The target is the STY4534 family ICE replication protein from Gammaproteobacteria.

Target sequence: MKNQQTQKTYFNLHTTGIGYLNDIREVTPKKGNAFIACRIAALVGDSNDPEYRFFDCNIAGTDTEKLIKRCEPAVKDEKKVLISFVMADLWFDTFTYASDNKYHKKGETGVSLKGRLIRIKSIKIDGELKYSEKAESNNPTE

Starting nanobody, numbered sequentially along the chain: QVQLQESGGGLVQAGGSLRLSCAASGNISSIYQIGWYRQAPGKEREFVAAIFKDGNERYADSVKGRFTISRDNAKNTVYLQMNSLKPEDTAVYYCASDWGEYWGQGTQVTVSS

The two are predicted to dock like this:
């Protein structure tokens, strides 16, 4: 019997980190449903001298979206919102600057690092812990 | 460690302009955000404007269109250009890095009617 196995498995390409949450916005494409997006300034390197990697994320999942929406007032009020996160897939897009600005010239190529924000593990606002997952969750897989 | 020093405050007539400077020194590569805040007598310190490492700028609603934040990376200095000043802009102006991890000493801005 059988069967040639057509394996229906999925690989998880996940990136985890800690970063500042910014630019929570609803995106309304020309066609299709609105979705929530944000920007994460992920901390990289030595904690005493960090560097930053910027990611433009769409929000995946109802629970993650609720947490992001709860952060929106703090981000709008220019508070320090720090999250521990999991992004999926990680890709990039390129674009061309349409006009001069202080830091880039018209015609210059920009790069946008992208990910799907699938999980928030903790939220601190102005140094206060506002949300944390349980460390020993019985939920499956990440 | 980051050190911040403001300059450029003073007395100005309503409708006038001032440019504040915030010179940064120390471990400046670690700074993600530099912001200007102000505190009038008897009031809480409030956000004015910020510039982020990626070049984004944010402004309080009360100053949009009148104030412009900018950066000169060669001088490690952030500027706040304040135009169309009003008496209600009178305050001590502070620059701070990373939402107040490090603060300058403040510079007085007084706008007379």
């Amino acid at each position: 019997m059988k069967n040639q196995q057509t394996q229906k498995t999925y690989f998880n390409l996940h990136t985890t980190g800690i970063g500042y949450l910014n630019d929570i916005r609803e995106v309304t494409p020309k066609k299709g449903n609105a979705f929530i997006a944000c920007r994460i300034a992920a901390l990289v390197g030595d904690s005493n001298d960090p560097e930053y990697r910027f990611f433009d994320c769409n929000i995946a999942g109802t629970d993650t979206e609720k947490l992001i929406k709860r952060c929106e007032p703090a981000v709008k009020d220019e508070k320090k919102v720090l999250i521990s996160f999991v992004m999926a897939d990680l890709w990039f897009d390129t674009f061309t600057y349409a006009s001069d600005n202080k830091y880039h010239k018209k015609g210059e190529t920009g790069v946008s690092l992208k990910g799907r924000l699938i999980r928030i593990k903790s939220i601190k606002i102005d140094g206060e812990l506002k949300y944390s997952e349980k460390a020993e969750s019985n939920n499956p897989t990440e | 460690q980051v050190q911040l020093q403001e300059s450029g405050g003073g007395l100005v007539q309503a409708g006038g302009s001032l440019r504040l400077s915030c010179a940064a020194s120390g471990n400046i590569s670690s700074i993600y955000q530099i912001g200007w805040y102000r505190q009038a007598p008897g009031k809480e310190r409030e956000f004015v404007a910020a510039i982020f490492k990626d070049g984004n700028e944010r402004y309080a609603d009360s100053v949009k269109g009148r104030f412009t934040i900018s950066r000169d990376n060669a001088k490690n200095t952030v500027y706040l250009q304040m135009n169309s000043l009003k008496p209600e802009d009178t305050a001590v102006y502070y620059c701070a890095s990373d939402w107040g991890e490090y603060w300058g000493q403040g510079t007085q801005v007084t706008v007379s009617s």

The structures described here, and the effect of every substitution, are computed predictions rather than measurements.

## Variant 1: positions 56, 98 and 99

The binder receives serine in place of Asn56, asparagine in place of Asp98 and tyrosine in place of Trp99. Asn56 in CDR2 grazes target Asp23, and Asp98 in CDR3 grazes target Tyr52 and Lys80. Trp99 rests against the target's Tyr20, Glu78, Lys79 and Lys80, hydrogen-bonding to the Glu78 backbone.

The variant ranks lower than the starting design, which remains the reference. No reliable pose emerges, and the three effects cannot be separated.

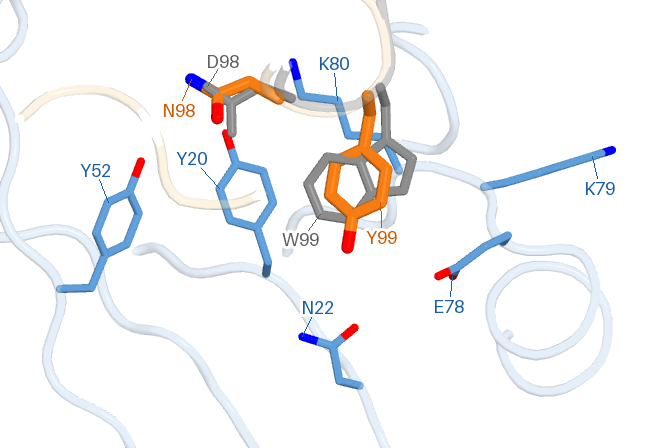
Binder Tyr99 and Asn98, overlaid on the reference pose near target Tyr20, Tyr52 and Glu78 to Lys80, with old side chains gray, new ones orange and target residues blue. Dashes in these pictures mark polar contacts in a single prediction; the description keeps to bonds found in a majority of the models.

## Variant 2: positions 30, 32 and 98

This variant has tyrosine in place of Ser30, asparagine in place of Tyr32 and proline in place of Asp98. In CDR1, Ser30 lies against target Asp49 and Pro50, and its backbone hydrogen-bonds to target Tyr52. Binder Tyr32 contacts the target's Tyr20, Ala41, Tyr52 and Phe54 and hydrogen-bonds to its Asn22.

Predicted affinity decreases, and the placement is uncertain. Removing a ring from this largely aromatic patch is a plausible cause, though proline also constrains the CDR3 backbone.

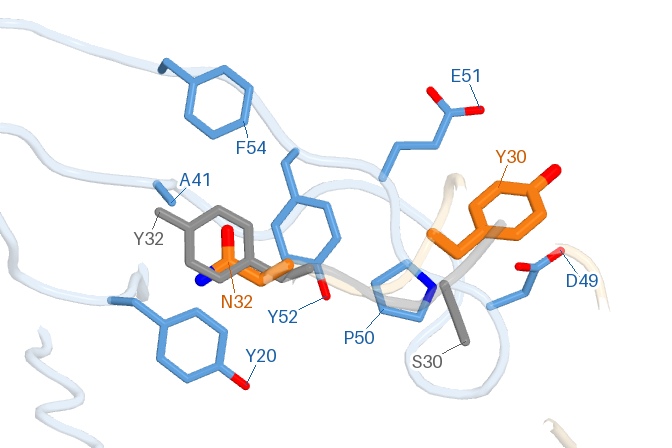
Binder Asn32 and Tyr30, overlaid on the reference pose near target Tyr20, Asp49, Tyr52 and Phe54.

## Variant 3: positions 30, 53 and 98

Here the binder carries isoleucine in place of Ser30, serine in place of Lys53 and asparagine in place of Asp98. Ser30 adjoins target Asp49 and Pro50, Lys53 in CDR2 leans on target Tyr52, and Asp98 makes only marginal contact.

The combination scores below the reference, without a dependable pose. Added bulk, shorter reach and lost charge are all possible causes.

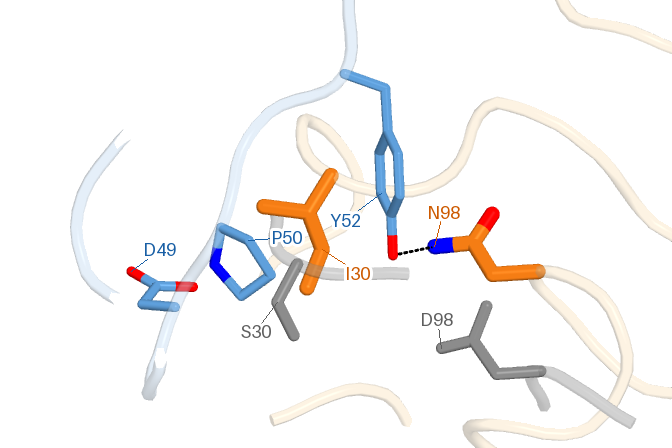
Binder Ile30 and Asn98 with target Asp49, Pro50 and Tyr52.

## Variant 4: positions 30, 32 and 52

The substitutions are leucine in place of Ser30, phenylalanine in place of Tyr32 and threonine in place of binder Phe52. Ser30 sits by target Pro50, Tyr32 hydrogen-bonds to target Asn22, and Phe52 in CDR2 just reaches target Asn22 and Glu78.

Together they are predicted to diminish binding, and no convincing complex forms. Each set that enlarges binder Ser30 has so far ranked lower, but other substitutions accompany it every time.

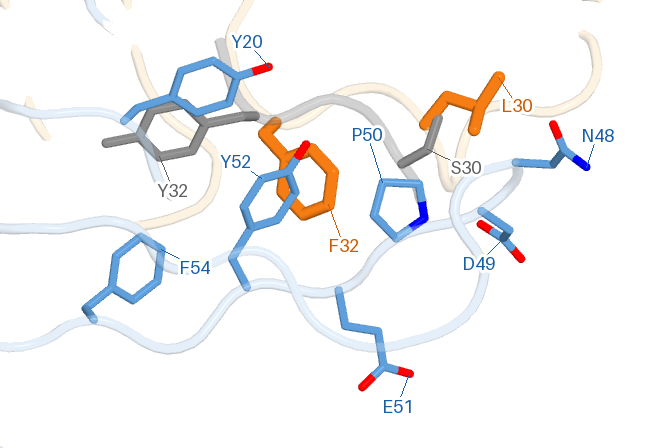
Binder Phe32 and Leu30, overlaid on the reference pose near target Tyr20, Pro50, Tyr52 and Phe54.

## Variant 5: positions 52, 53 and 99

The binder takes tyrosine in place of Phe52, histidine in place of Lys53 and tyrosine in place of Trp99. These residues respectively skim target Asn22 and Glu78, lean on target Tyr52, and cover target Tyr20 and Glu78 to Lys80.

Predicted affinity increases greatly, and this variant becomes the reference. Binder Tyr52 contacts and hydrogen-bonds to target Asn22 and Glu78, while His53 meets target Phe54. Tyr99 retains the tryptophan's packing partners but trades its backbone hydrogen bond for one to target Asn22. In the framework, Tyr37 gains contact with target Glu78 and Phe47 with target Asp77, while some packing by binder Ser30, Asp54 and Arg58 disappears.

The new hydroxyls probably suit this polar region, although no substitution can be credited alone. Tyr99 also appears in the lower-ranking first variant, so its company matters.

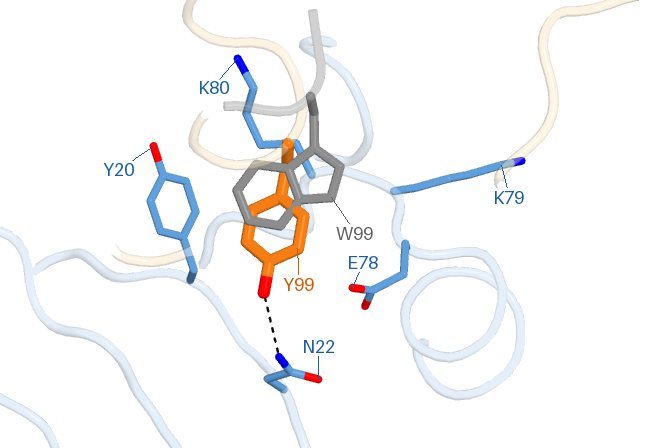
Tyrosine in place of binder Trp99, with target Tyr20, Asn22 and Glu78 to Lys80.

## Variant 6: position 98

The next variant has methionine in place of Asp98, which in the new reference hydrogen-bonds to target Tyr52.

It ranks far lower and cannot be placed with confidence. Methionine is longer and largely nonpolar, so it probably cannot replace a carboxylate as partner to the tyrosine hydroxyl.

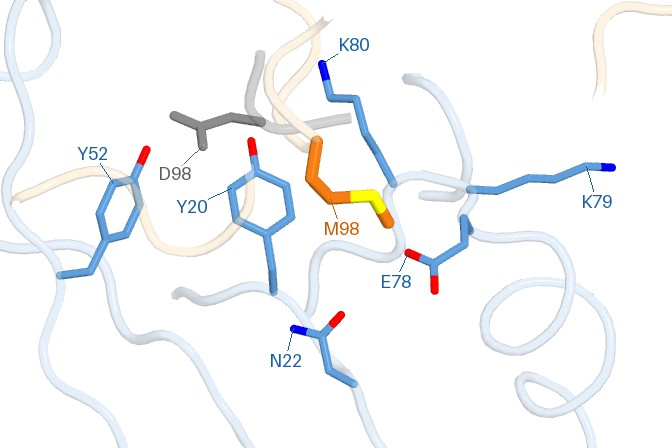
Methionine in place of binder Asp98, with target Tyr20, Tyr52 and Lys80.

## Variant 7: position 52

Threonine is introduced in place of binder Tyr52, which contacts and hydrogen-bonds to target Asn22 and Glu78.

This is expected to hurt binding severely, and the pose becomes uncertain. Threonine keeps a hydroxyl but holds it near the backbone, which suggests that the ring's reach and surface are needed.

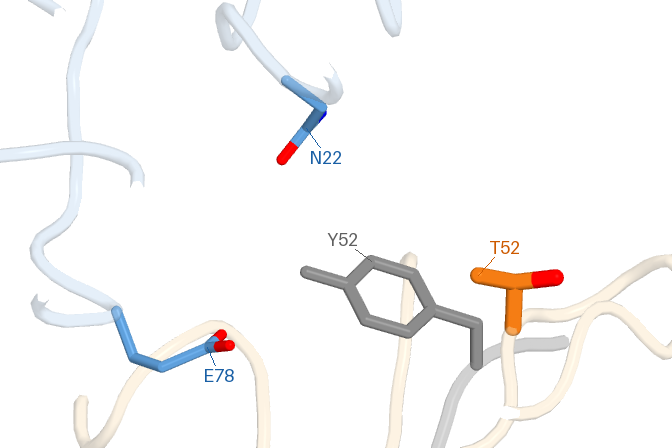
Threonine in place of binder Tyr52, with target Asn22 and Glu78.

## Variant 8: positions 32, 98 and 101

The binder receives phenylalanine in place of Tyr32, asparagine in place of Asp98 and leucine in place of Glu101. Tyr32 occupies the target's aromatic patch, Asp98 hydrogen-bonds to target Tyr52, and Glu101 in CDR3 forms a salt bridge with target Lys80.

The variant ranks about level with the reference, which is retained. Its pose shifts: Phe32 keeps the same packing partners, Asn98 and Leu101 only brush target Tyr52, and binder Tyr52 and Arg58 lose their hydrogen bonds to target Asn22. The contacts do not explain why these losses are tolerated.

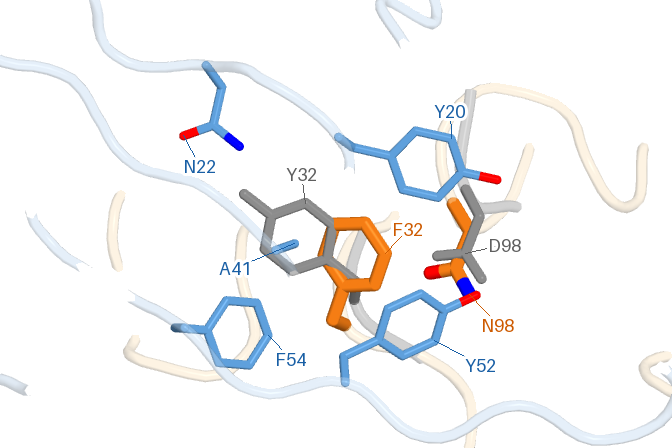
Binder Phe32 and Asn98 with target Tyr20, Asn22, Ala41, Tyr52 and Phe54.

## Variant 9: position 54

Serine stands in place of Asp54, the CDR2 residue that forms a salt bridge with target Arg39.

Predicted affinity decreases sharply, and no trustworthy pose remains. A short, neutral side chain cannot balance the arginine's charge, so this ion pair probably helps anchor the loop.

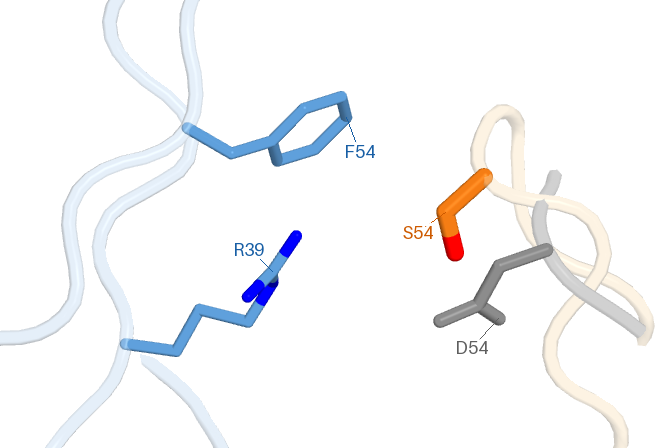
Serine in place of binder Asp54, with target Arg39 and Phe54.

## Variant 10: position 58

This variant carries proline in place of Arg58, a CDR2 residue that hydrogen-bonds to target Asn22 and pairs with target Glu78.

It scores far below the reference, with its placement unresolved. Proline offers neither the charge nor the hydrogen-bond donors of arginine, and may also distort the backbone.

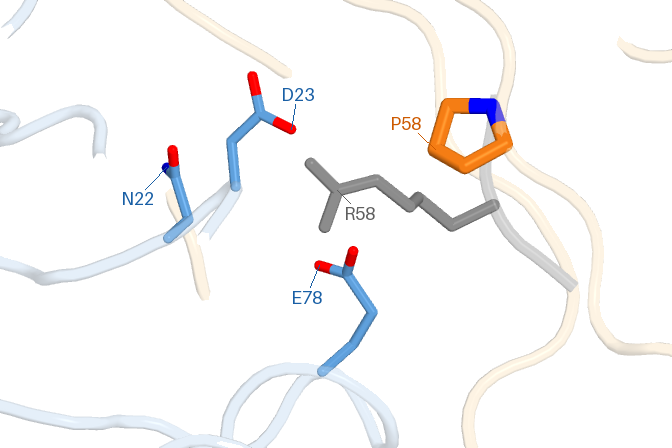
Proline in place of binder Arg58, with target Asn22, Asp23 and Glu78.

## Variant 11: position 32

The only substitution is phenylalanine in place of Tyr32, whose ring lies against target Tyr20, Ala41, Tyr52 and Phe54.

The change is predicted to diminish binding. All that packing survives, yet binder Tyr52 and Arg58 again lose their hydrogen bonds to target Asn22. The missing hydroxyl may help organize the neighboring polar groups.

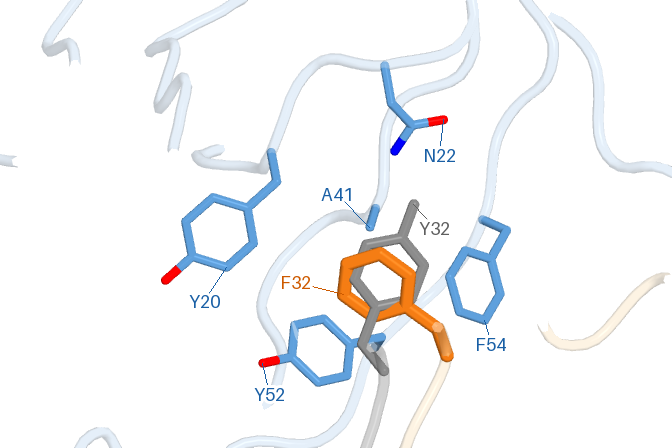
Phenylalanine in place of binder Tyr32, with target Tyr20, Asn22, Ala41, Tyr52 and Phe54.

## Variant 12: positions 30, 58 and 98

Here the binder has leucine in place of Ser30, lysine in place of Arg58 and glutamate in place of Asp98. Ser30 now only grazes target Tyr52, Arg58 engages target Asn22 and Glu78, and Asp98 hydrogen-bonds to target Tyr52.

Predicted affinity decreases steeply. Leu30 remains peripheral, Lys58 pairs with target Asp23 and Glu78 but misses Asn22, and Glu98 contacts and hydrogen-bonds to target Tyr52. Binder Tyr52 no longer lies against target Glu78. These modest differences hardly explain the size of the drop, but preserving charge is evidently insufficient in this combination.

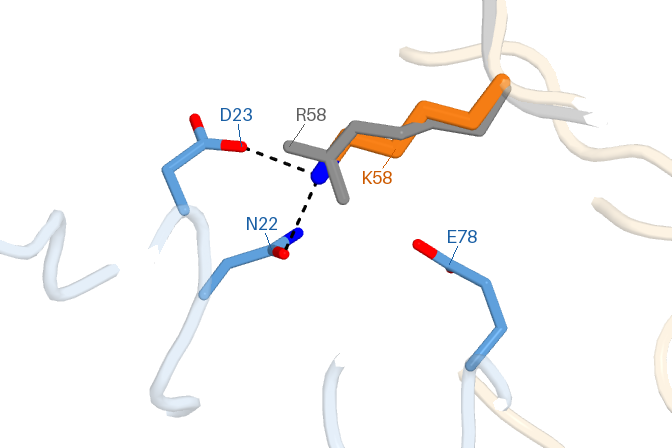
Lysine in place of binder Arg58, with target Asn22, Asp23 and Glu78.

## Variant 13: positions 30, 32 and 55

The substitutions are alanine in place of Ser30, lysine in place of Tyr32 and isoleucine in place of Gly55. Ser30 skims target Tyr52, Tyr32 fills the aromatic patch, and Gly55 in CDR2 just reaches target Tyr103.

The variant ranks much lower and lacks a credible pose. A flexible, charged lysine is probably a poor replacement for the ring, although isoleucine could also strain a loop that relies on glycine.

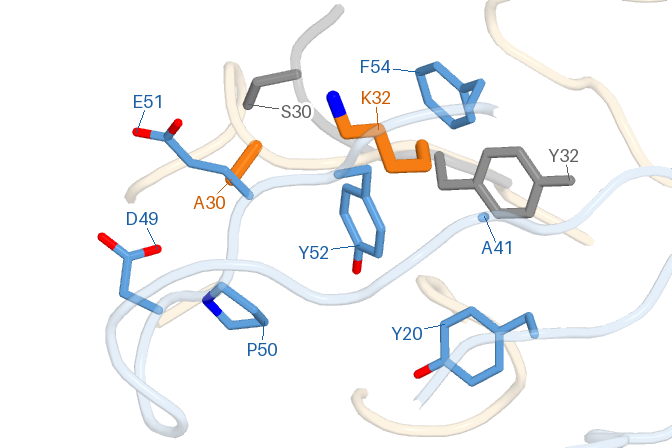
Binder Lys32 and Ala30, overlaid on the reference pose near target Tyr20, Ala41, Tyr52 and Phe54.

## Variant 14: position 98

The binder now carries only asparagine in place of Asp98, the hydrogen-bond partner of target Tyr52.

This scores below the reference. Asn98 makes just a glancing contact with that tyrosine, and other interactions lapse: binder Tyr32 with target Tyr20, binder Tyr37 packing with target Glu78, and the hydrogen bond from binder Tyr52 to target Asn22. The amide is probably a weaker acceptor than the carboxylate. Since Asn98 and Phe32 each rank lower alone, Leu101 or the shifted pose may compensate in variant 8.

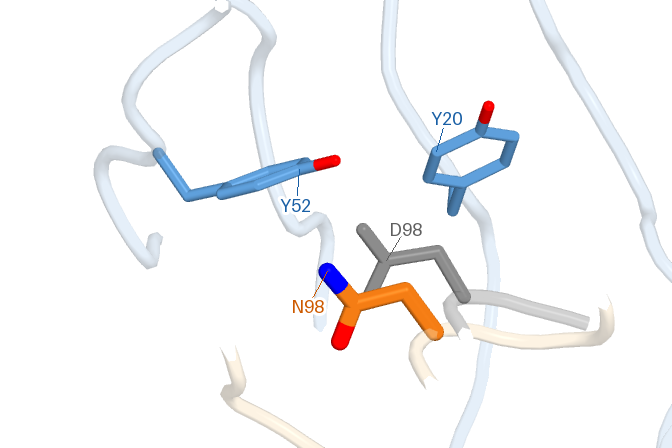
Asparagine in place of binder Asp98, with target Tyr20 and Tyr52.

## Variant 15: position 99

Glutamate is placed in CDR3 in place of Tyr99, which covers target Tyr20, Glu78, Lys79 and Lys80 and hydrogen-bonds to target Asn22.

A large loss of binding is predicted, with no well-defined pose. Despite the nearby lysines, the site seems to favor a broad ring, and target Glu78 may repel the added charge.

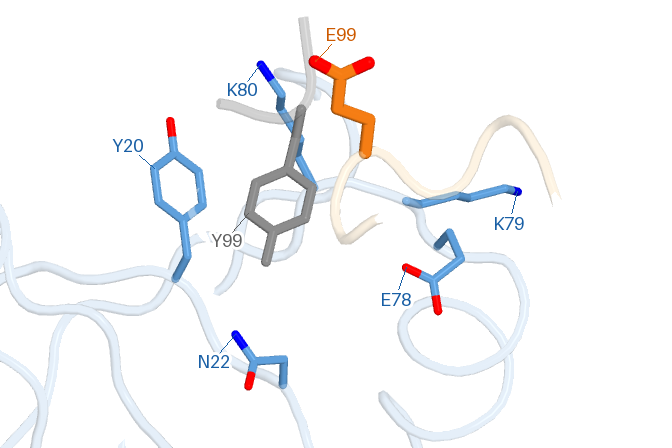
Glutamate in place of binder Tyr99, with target Tyr20, Asn22 and Glu78 to Lys80.

## Variant 16: positions 55, 99 and 101

This variant combines leucine in place of Gly55, alanine in place of Tyr99 and tyrosine in place of Glu101. Gly55 borders target Tyr103, Tyr99 spans target Tyr20 and Glu78 to Lys80, and Glu101 pairs with target Lys80.

It ranks far lower, and its position on the target is uncertain. The result fits a need for a ring at binder position 99, though the other substitutions may contribute.

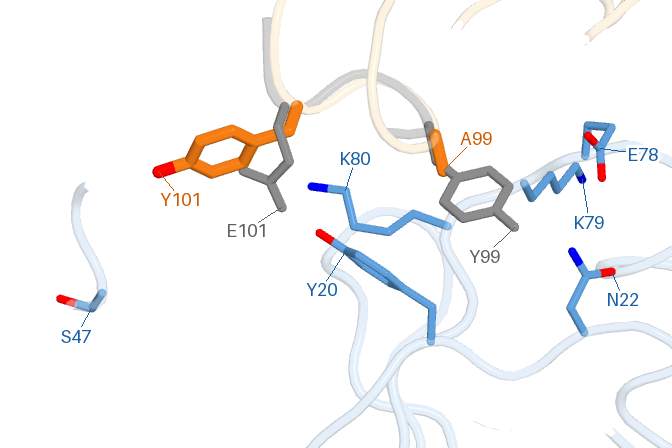
Binder Ala99 and Tyr101, overlaid on the reference pose near target Tyr20, Glu78 and Lys80.

## Variant 17: position 33

The binder takes arginine in place of Gln33, a CDR1 residue that hydrogen-bonds to target Glu78.

The substitution is predicted to boost binding and is carried into a new reference. Arg33 forms a salt bridge with target Glu78. Binder Tyr32 regains its hydrogen bond to target Asn22, while Arg58 adds a salt bridge to target Asp23 and packing against Glu78. Binder Tyr37 loses its contacts with target Glu78, and Phe47 its contact with target Asp77. Giving the glutamate a charged partner probably outweighs these losses.

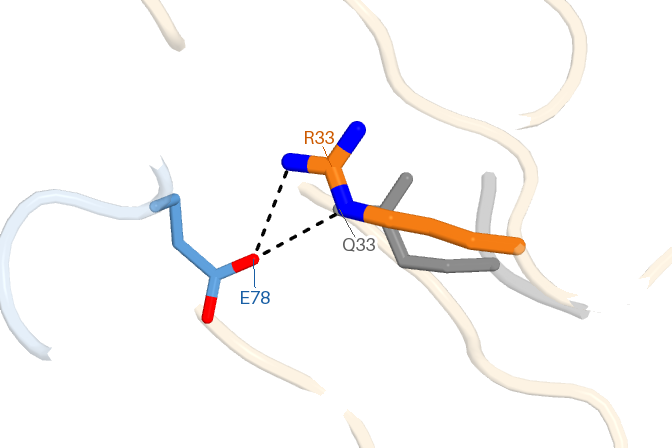
Arginine in place of binder Gln33, with target Glu78.

## Variant 18: positions 50, 55 and 98

The substitutions are histidine in place of Ala50, arginine in place of Gly55 and lysine in place of Asp98. In CDR2, Ala50 grazes target Glu78 and Gly55 grazes target Tyr103. Asp98 rests on target Tyr20 and hydrogen-bonds to target Tyr52.

The variant scores far below the reference and yields no reliable complex. Reversing the charge at binder position 98 is a plausible cause, but enlarging the two small residues could also crowd the interface.

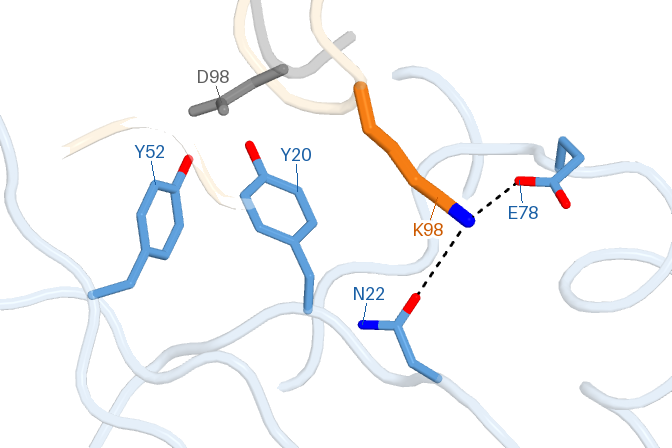
Lysine in place of binder Asp98, with target Tyr20, Asn22, Tyr52 and Glu78.

## The resulting design and the target's preferences

The best design is variant 17, which differs from the start by Arg33, Tyr52, His53 and Tyr99. It ranks far higher than the starting nanobody, and its interface is predicted with moderate confidence.

Final sequence: QVQLQESGGGLVQAGGSLRLSCAASGNISSIYRIGWYRQAPGKEREFVAAIYHDGNERYADSVKGRFTISRDNAKNTVYLQMNSLKPEDTAVYYCASDYGEYWGQGTQVTVSS

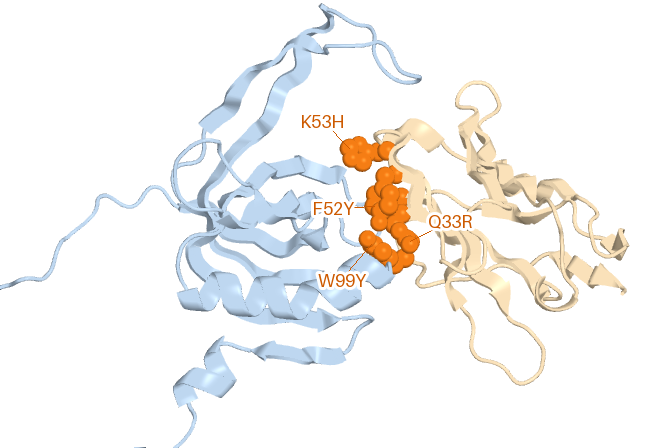
The final complex, with the target pale blue, the binder pale orange and side chains that differ from the start as orange spheres.

The predictions favor aromatic side chains that also make hydrogen bonds. Binder Tyr32 covers target Tyr20, Ala41, Tyr52 and Phe54, and binder Tyr99 covers target Tyr20, Lys79 and Lys80, with both bonding to target Asn22. Binder Tyr52 reaches target Glu78. His53 lies against target Phe54, although its contribution is never isolated.

Around these rings, the predictions favor complementary charges: binder Arg33 and Arg58 toward target Glu78, Arg58 also toward target Asp23, and binder Asp54 toward target Arg39. Aspartate is preferred at binder position 98, facing target Tyr52. The salt bridge from binder Glu101 to target Lys80 is less clearly needed.

The predictions disfavor removing the rings at binder positions 32, 52 and 99, dropping the Tyr32 hydroxyl alone, or neutralizing Asp54, Arg58 or Asp98 individually. Larger residues at binder positions 30 and 55 also warrant caution, though they appear only alongside other substitutions.